Interviewer: The target is the ATP-dependent Clp protease adapter protein ClpS from Bacteroidales: MPTPKTKGGSALKEVIRISLDEPKMFHVILHNDDVTTMEFVVHLLTTVFRKSQPAAQEIMLTVHRKGCATVGTYTYDVAYTRKSKALNMAKNAGYPLKITMEEAN

The starting nanobody, numbered sequentially rather than by an antibody scheme, is: EVQLQESGGGLVQAGGSLRLSCAASGRINSGYAIGWFRQAPGKEREFVAEIFLRWDLTYYADSVKGRFTISRDNAKNTVYLQMNSLKPEDTAVYYCAANKGIGGGPAYWGQGTQVTVSS

Modelled complex:
Amino acid sequence: MPTPKTKGGSALKEVIRISLDEPKMFHVILHNDDVTTMEFVVHLLTTVFRKSQPAAQEIMLTVHRKGCATVGTYTYDVAYTRKSKALNMAKNAGYPLKITMEEAN
Amino acid sequence: EVQLQESGGGLVQAGGSLRLSCAASGRINSGYAIGWFRQAPGKEREFVAEIFLRWDLTYYADSVKGRFTISRDNAKNTVYLQMNSLKPEDTAVYYCAANKGIGGGPAYWGQGTQVTVSS
């Protein structure tokens, strides 16, 4: 296999190394509203986001007192999938729950 | 549909103690949080303490941590606020309130009870 000598080999290694070393992570953020119940929020956190009961209670309390809370930090596909499942669950229950994603790094 | 009645307010010397009671009736259940708020003359109503009935989870404003304790009596459907080491700045009308929603203000309010702390 003849390959020409190129200056691009070093730059390609750095691009590959950067891609492998720094996966983008996303915060999933839950926001308060006047309709969604505290019990529903804890249930959603334990089922969709797999939080322990104490962790779910602390996140719920933060949303309640501070207006919003980070539920978790995940790769894009996991964050999007869990956000989407949670929003669908809230819609089916009749709640206007707001869940957003933002890049962590 | 939730009715709340406060009692236990009064005049007390600085450094003293007082216990407020909130009797809840109507369609109250474990899905509610019951809390205390207070309003001094010329000030906005402020959060004091809250208990989440399903989990007995409590939360306090920083200004009252270590001095006030919120609790409940399972048998009487009553929530208490034990206020110790009272200061003149604790003088206010204290309101009991009930809430089910994750945000916003409480849906139900009591009539309020006056607490006056003299120096």

Designer: Every structure and outcome here comes from computational prediction, not from measurement.

Interviewer: The first variant combines F52L, L57F and Y59F in the binder's CDR2. F52 packs against target M38, M60, L61 and H64, L57 grazes the same helix, and Y59 rests on L61 and R65. Is binding weaker or stronger?

Designer: Neither, by prediction, so the starting design remains the current lead. L52 keeps only M38, F57 packs on target Q57 and L61, and F59 keeps tyrosine's contacts. Gains and losses may cancel.

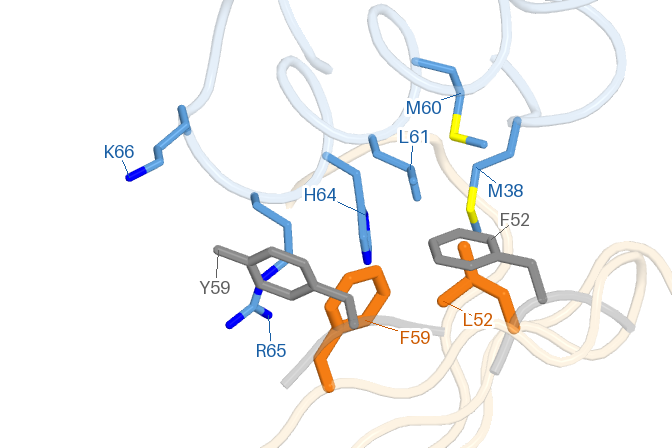
F52L and Y59F beside target M38, M60, L61, H64 and R65, with old side chains gray, new ones orange and target residues blue. In every panel, a dashed line is a polar contact in that particular model; the discussion ignores those that don't recur across predictions.

Interviewer: Next are G101D and I102G in CDR3. G101 skims the target around T36. I102 nestles among target N32, D33, T36, M38, V41, M60, V63 and H64, with backbone hydrogen bonds to T36 and H64. Is affinity intact?

Designer: No, predicted affinity drops sharply, and no reliable binding arrangement emerges. Glycine probably leaves that largely hydrophobic pocket empty, though the aspartate could contribute.

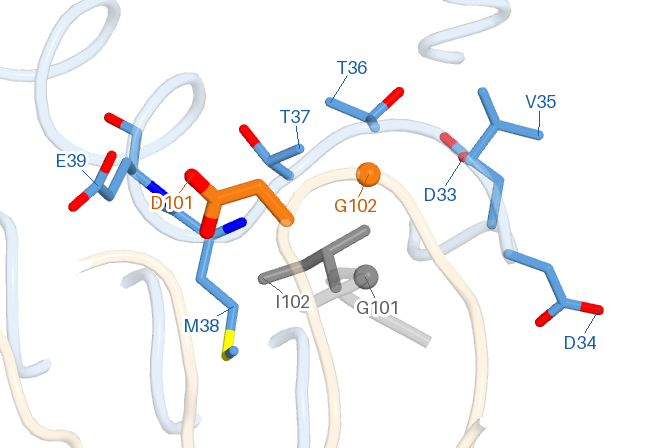
I102G and G101D, laid onto the earlier design's pose, near target D33 through E39.

Interviewer: Would N99L with G103P hurt the binder's grip? In CDR3, N99 brushes target M38 and H64, while G103 makes a backbone hydrogen bond with the backbone of target D33.

Designer: Yes, binding is predicted to weaken greatly, with no trustworthy pose. Proline lacks an amide hydrogen and restricts the backbone, so it may disrupt the D33 pairing, but its effect isn't separated from leucine's.

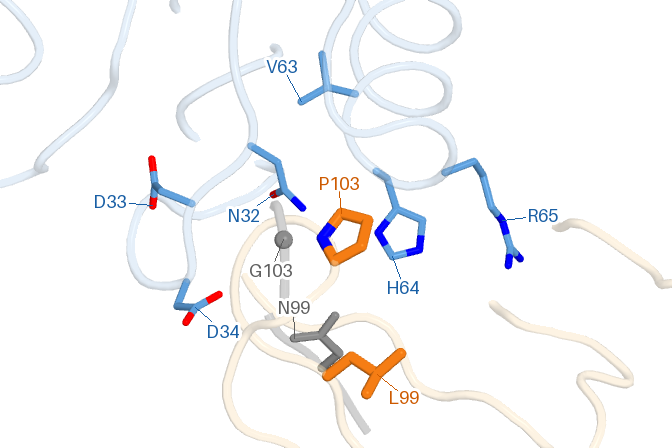
G103P and N99L near target N32, D33, D34 and H64.

Interviewer: Take E50Q, R54H and I102Q. Binder E50 hydrogen-bonds to target H64 and forms a salt bridge with R65, R54 bridges to target E39, and I102 fills the pocket. Is this variant worse than the current lead?

Designer: Yes, far worse in the prediction, which cannot place it confidently. It gives up the charge pairs and puts a polar amide in the pocket; any of these could matter.

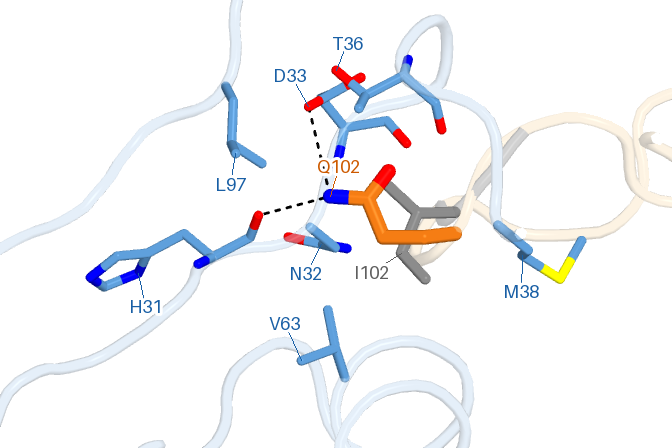
I102Q among target N32, D33, T36, M38 and V63.

Interviewer: Weaker or stronger with A33Y, E50Q and I102S? A33, in CDR1, touches target M38, E50 pairs with target R65, and I102 is the pocket residue.

Designer: Much weaker, as modelled, again without a dependable pose. Serine seems too small and polar for the pocket, but crowding by tyrosine or the missing negative charge could also be responsible.

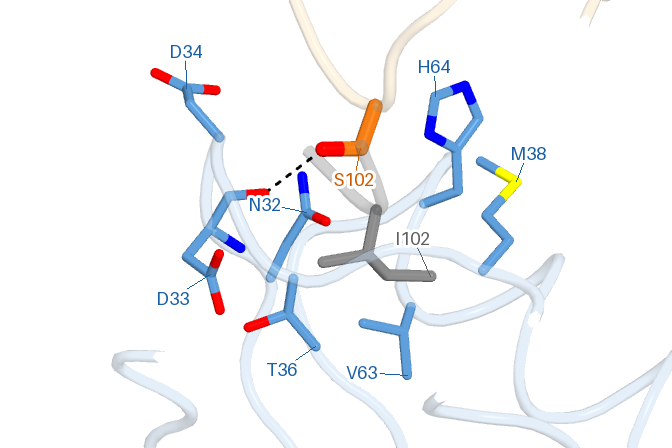
I102S near target D33, T36, M38, V63 and H64.

Interviewer: Do L57A and G103N leave affinity intact? Binder L57 lightly touches target Q57 through L61, and G103 pairs with the D33 backbone.

Designer: No, computed affinity falls steeply and the placement is uncertain. Both variants replacing G103 fare badly, suggesting the loop needs glycine's small size or flexibility, although neither changes it alone.

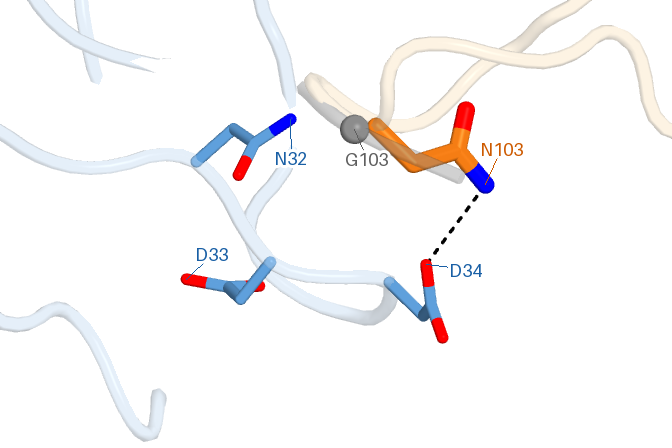
G103N beside target N32, D33 and D34.

Interviewer: Would G104L alone hurt the grip? This CDR3 glycine hydrogen-bonds through its backbone to target D34.

Designer: No, predicted binding holds steady, and the current lead stays. Leucine trades that bond for packing on target H64, so this position apparently has room for a side chain.

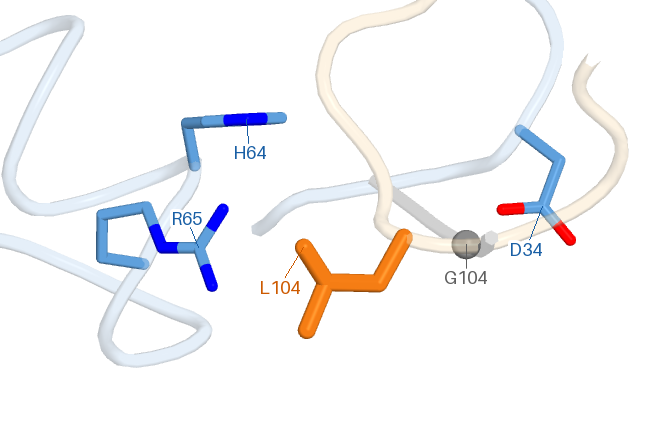
G104L near target D34, H64 and R65.

Interviewer: Is R54A, which replaces the binder arginine that packs and forms a salt bridge with target E39, worse at binding?

Designer: Yes, it is predicted to be worse. Alanine still touches E39, and binder S30 picks up a hydrogen bond to it, but the salt bridge goes, as does binder K100's backbone bond to target M38. E39 may prefer a polar partner at position 54.

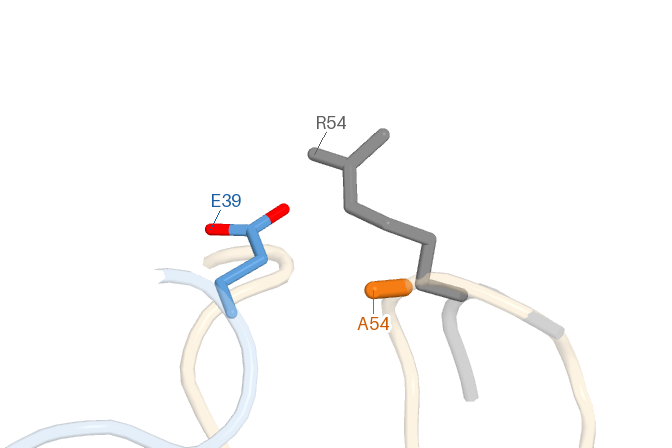
R54A beside target E39.

Interviewer: Weaker or stronger with R54N and G105R? R54 is again E39's partner, and G105, in CDR3, has no consistent target contact.

Designer: Stronger, by prediction, and this becomes the current lead. N54 hydrogen-bonds to E39, R105 forms a salt bridge with target D34, and G103 adds a backbone bond to target H64, although I102 loses some packing. Plausibly asparagine keeps E39 satisfied while arginine complements the acidic loop, but the credit can't be divided.

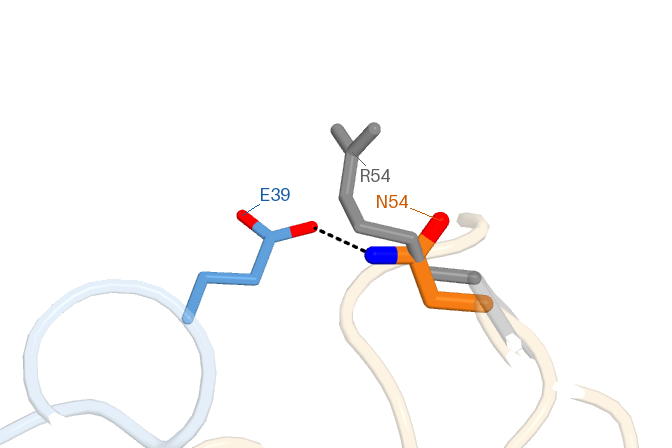
R54N beside target E39.

Interviewer: On that design, does G101N leave affinity intact? Binder G101 only grazes target T36, T37, M38 and H64.

Designer: Predicted affinity actually increases, making this the current lead. N101 hydrogen-bonds to the backbone of target D34 and packs on D34 and V35, while I102 regains target V63. R105's salt bridge drops out here, so the gain probably comes from the small amide engaging the target loop.

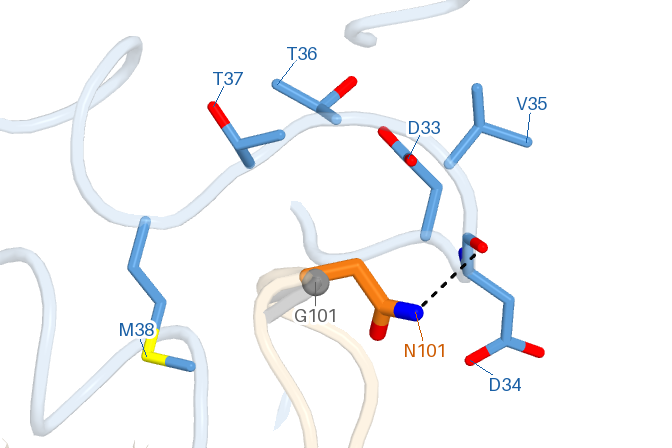
G101N against target D33 through M38.

Interviewer: Would N29D, F52I and G104T hurt the grip? N29, in CDR1, makes no lasting contact, F52 covers target M38, M60, L61 and H64, and G104 now just skims N32, D34, H64 and R65.

Designer: No, they are predicted to improve it, and all carry forward into the current lead. I52 packs only on M38 and M60, D29 makes no steady contact, and T104 skims the same residues. The contacts don't explain the gain.

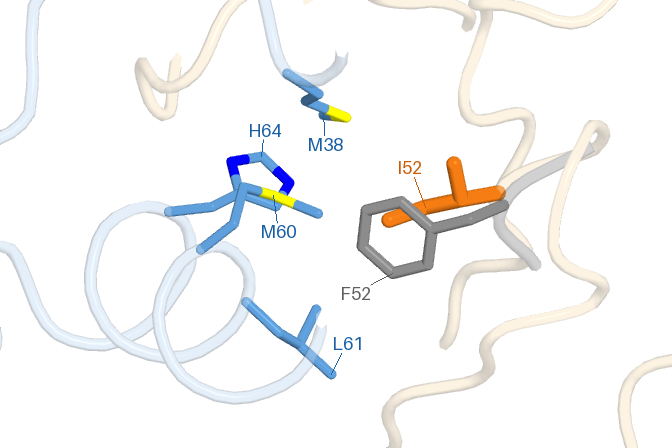
F52I near target M38, M60, L61 and H64.

Interviewer: Consider N54I, Y59W and G103L. N54 bonds to target E39, Y59 packs on L61 and R65 and now bonds to K66, and G103's backbone holds D33 and H64. Is this variant worse?

Designer: Yes, far worse, as computed. I54 and W59 keep packing but lose their hydrogen bonds. L103 keeps its backbone bonds and presses on target D33 and D34, while I102 loses its bond to H64. A shifted loop and a nonpolar partner for E39 are both plausible causes.

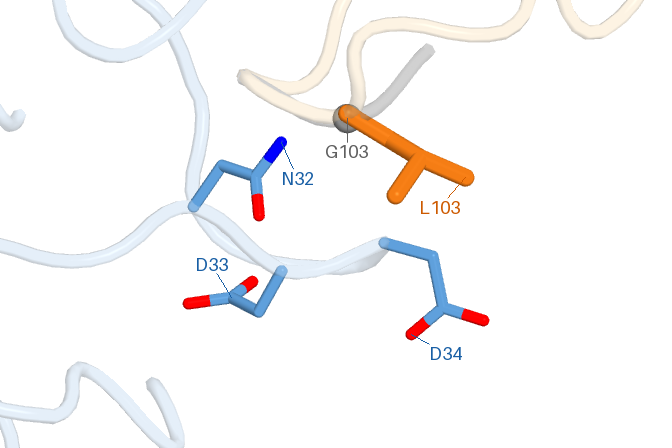
G103L against target N32, D33 and D34.

Interviewer: Weaker or stronger with Y59W and N101D? Y59 lies on target L61 and R65 and bonds to K66, and N101 bonds to the D34 backbone.

Designer: Neither, in the prediction, so the current lead stands. W59 packs on L61, R65 and K66. D101 keeps its packing on D34 and V35 but loses the hydrogen bond and sits near D34's like charge. Both seem tolerable, which makes tryptophan a less likely cause of the previous drop.

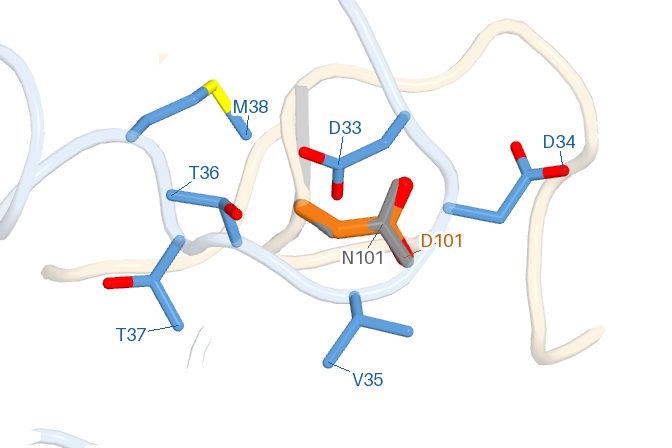
N101D near target D33, D34, V35 and T36.

Interviewer: Does T104R leave affinity intact? Binder T104 makes only glancing contact with target N32, D34, H64 and R65.

Designer: Yes, predicted affinity is intact, though not improved. Arginine packs on target R65 despite their shared charge, perhaps because this spot is open to solvent.

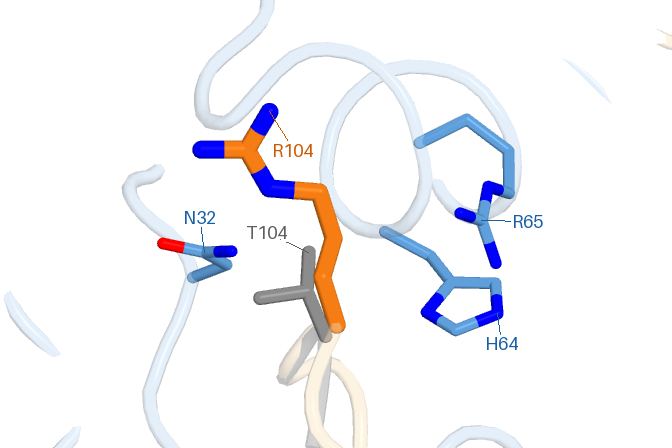
T104R near target N32, H64 and R65.

Interviewer: Would E50Q, T58Y and G103H hurt the grip? E50 engages target H64 and R65, T58 in CDR2 brushes L61, and G103's backbone bonds to D33 and H64.

Designer: Yes, modelled binding weakens greatly. Q50 keeps the H64 hydrogen bond but loses the salt bridge, and Y58 makes no steady contact. H103 packs on D33 and D34 and, as with leucine there, I102's bond to H64 disappears. Lost charge and a crowded loop may both contribute.

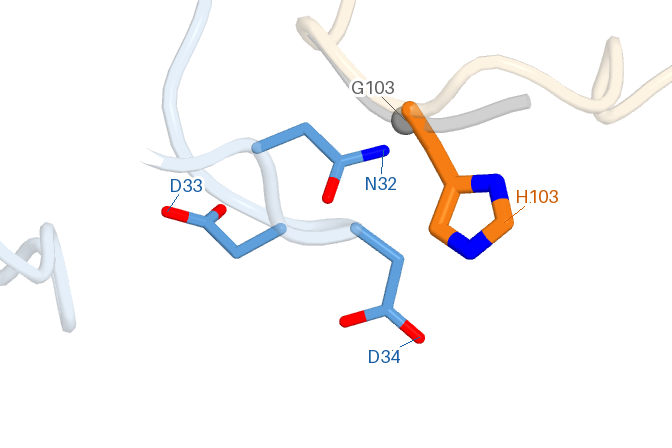
G103H beside target N32, D33 and D34.

Interviewer: Is E50Y with N101W worse than the current lead? These replace the binder's partners for target H64 and R65, and for the D34 backbone.

Designer: Yes, it is predicted to be much worse. Y50 merely packs on H64, and W101 spreads over target D34, V35 and T36 without the hydrogen bond. Packing apparently doesn't make up for the lost polar interactions, though neither substitution is isolated.

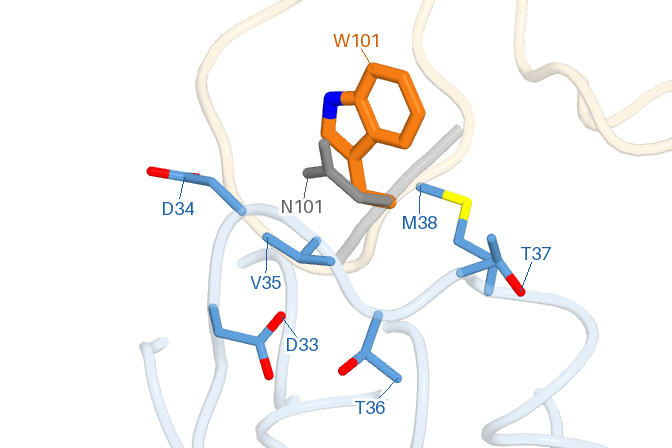
N101W along target D33 through M38.

Interviewer: Weaker or stronger with N54R and T104E? N54 hydrogen-bonds to target E39, and T104 sits loosely near H64 and R65.

Designer: Neither, by prediction, so they aren't kept. R54 restores the E39 salt bridge, while E104 forms none with R65. Arginine and asparagine both seem to suit E39, hinting that the earlier gain with R54N owed something to G105R.

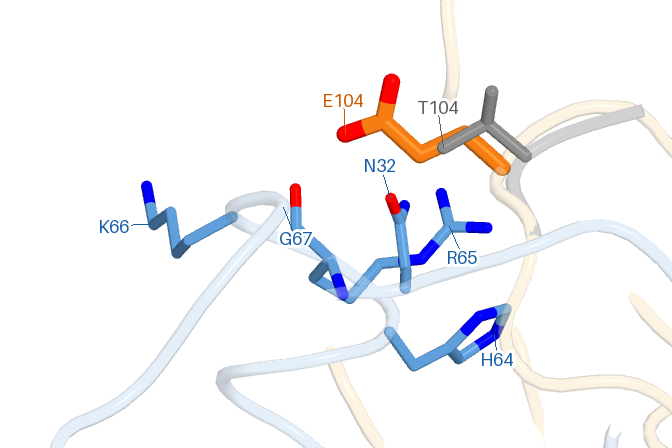
T104E near target N32, H64, R65, K66 and G67.

Interviewer: Does Y59P leave affinity intact? The binder's tyrosine packs on target L61 and R65 and bonds to K66.

Designer: Yes, computed affinity is about the same, and the current lead stays. Proline keeps the packing without the K66 bond, and binder T104 gains a backbone bond to target D34. Neither the aromatic ring nor its hydroxyl appears essential.

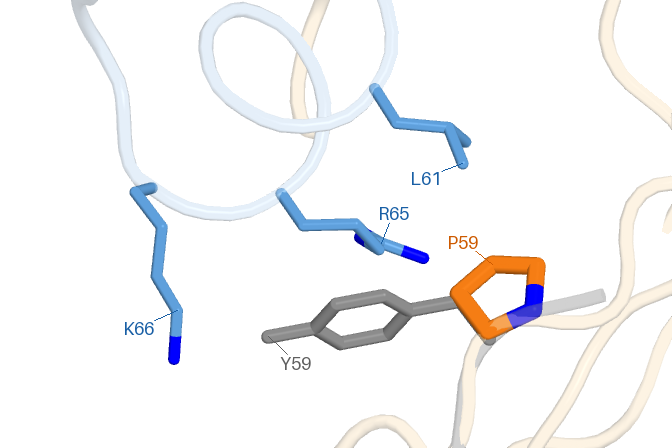
Y59P near target L61, R65 and K66.

Interviewer: Would N54R, D56G and T104E hurt the grip? N54 bonds to target E39, D56 in CDR2 has no stable contact, and T104 grazes the surface near R65.

Designer: No, binding is expected to hold steady, without a gain. R54 bridges to E39, E104 touches only lightly, and G56 makes no steady contact. Since the other substitutions were neutral together, D56 seems to contribute little.

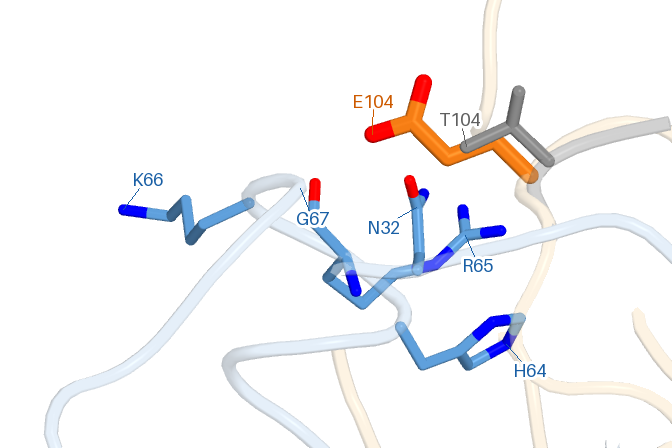
T104E beside target H64, R65, K66 and G67.

Interviewer: Which design is best overall?

Designer: The one carrying N29D, F52I, R54N, G101N, G104T and G105R. It is predicted to bind far better than the start, with a confidently modelled interface that includes R105's salt bridge to target D34: EVQLQESGGGLVQAGGSLRLSCAASGRIDSGYAIGWFRQAPGKEREFVAEIILNWDLTYYADSVKGRFTISRDNAKNTVYLQMNSLKPEDTAVYYCAANKNIGTRPAYWGQGTQVTVSS

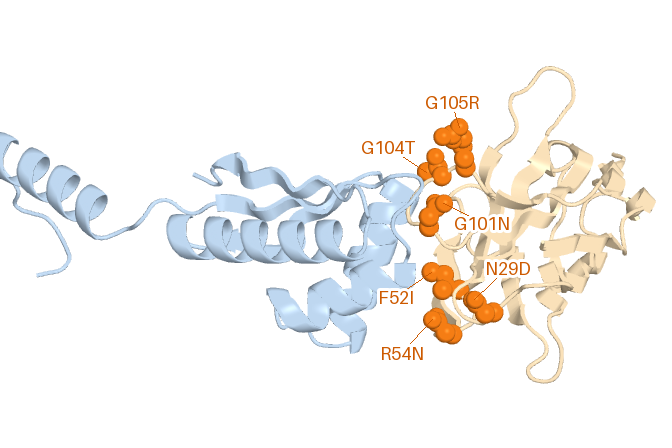
The final complex, target pale blue and binder pale orange, with side chains that differ from the start as orange spheres.

Interviewer: What does this target want from a binder?

Designer: The predictions favor a CDR3 that pairs its backbone with target D33, T36, M38 and H64 and places hydrophobic I102 in the pocket by M38 and V41, with glycine at 103. On CDR2, they favor E50 against target H64 and R65, with hydrophobic I52 and W55 over M38, V42 and M60, though W55 is never varied. Every variant replacing binder E50, I102 or G103 is predicted to be far worse, always alongside other substitutions.

Around that core, they favor asparagine at 101 for the D34 backbone, a hydrogen-bond donor such as asparagine or arginine at 54 for E39, and probably a positive charge at 105. Binder positions 59 and 104 accept varied side chains. The predictions argue against shrinking 102 or making it polar, adding bulk at 103, removing the charge at 50, or putting a nonpolar residue at 54.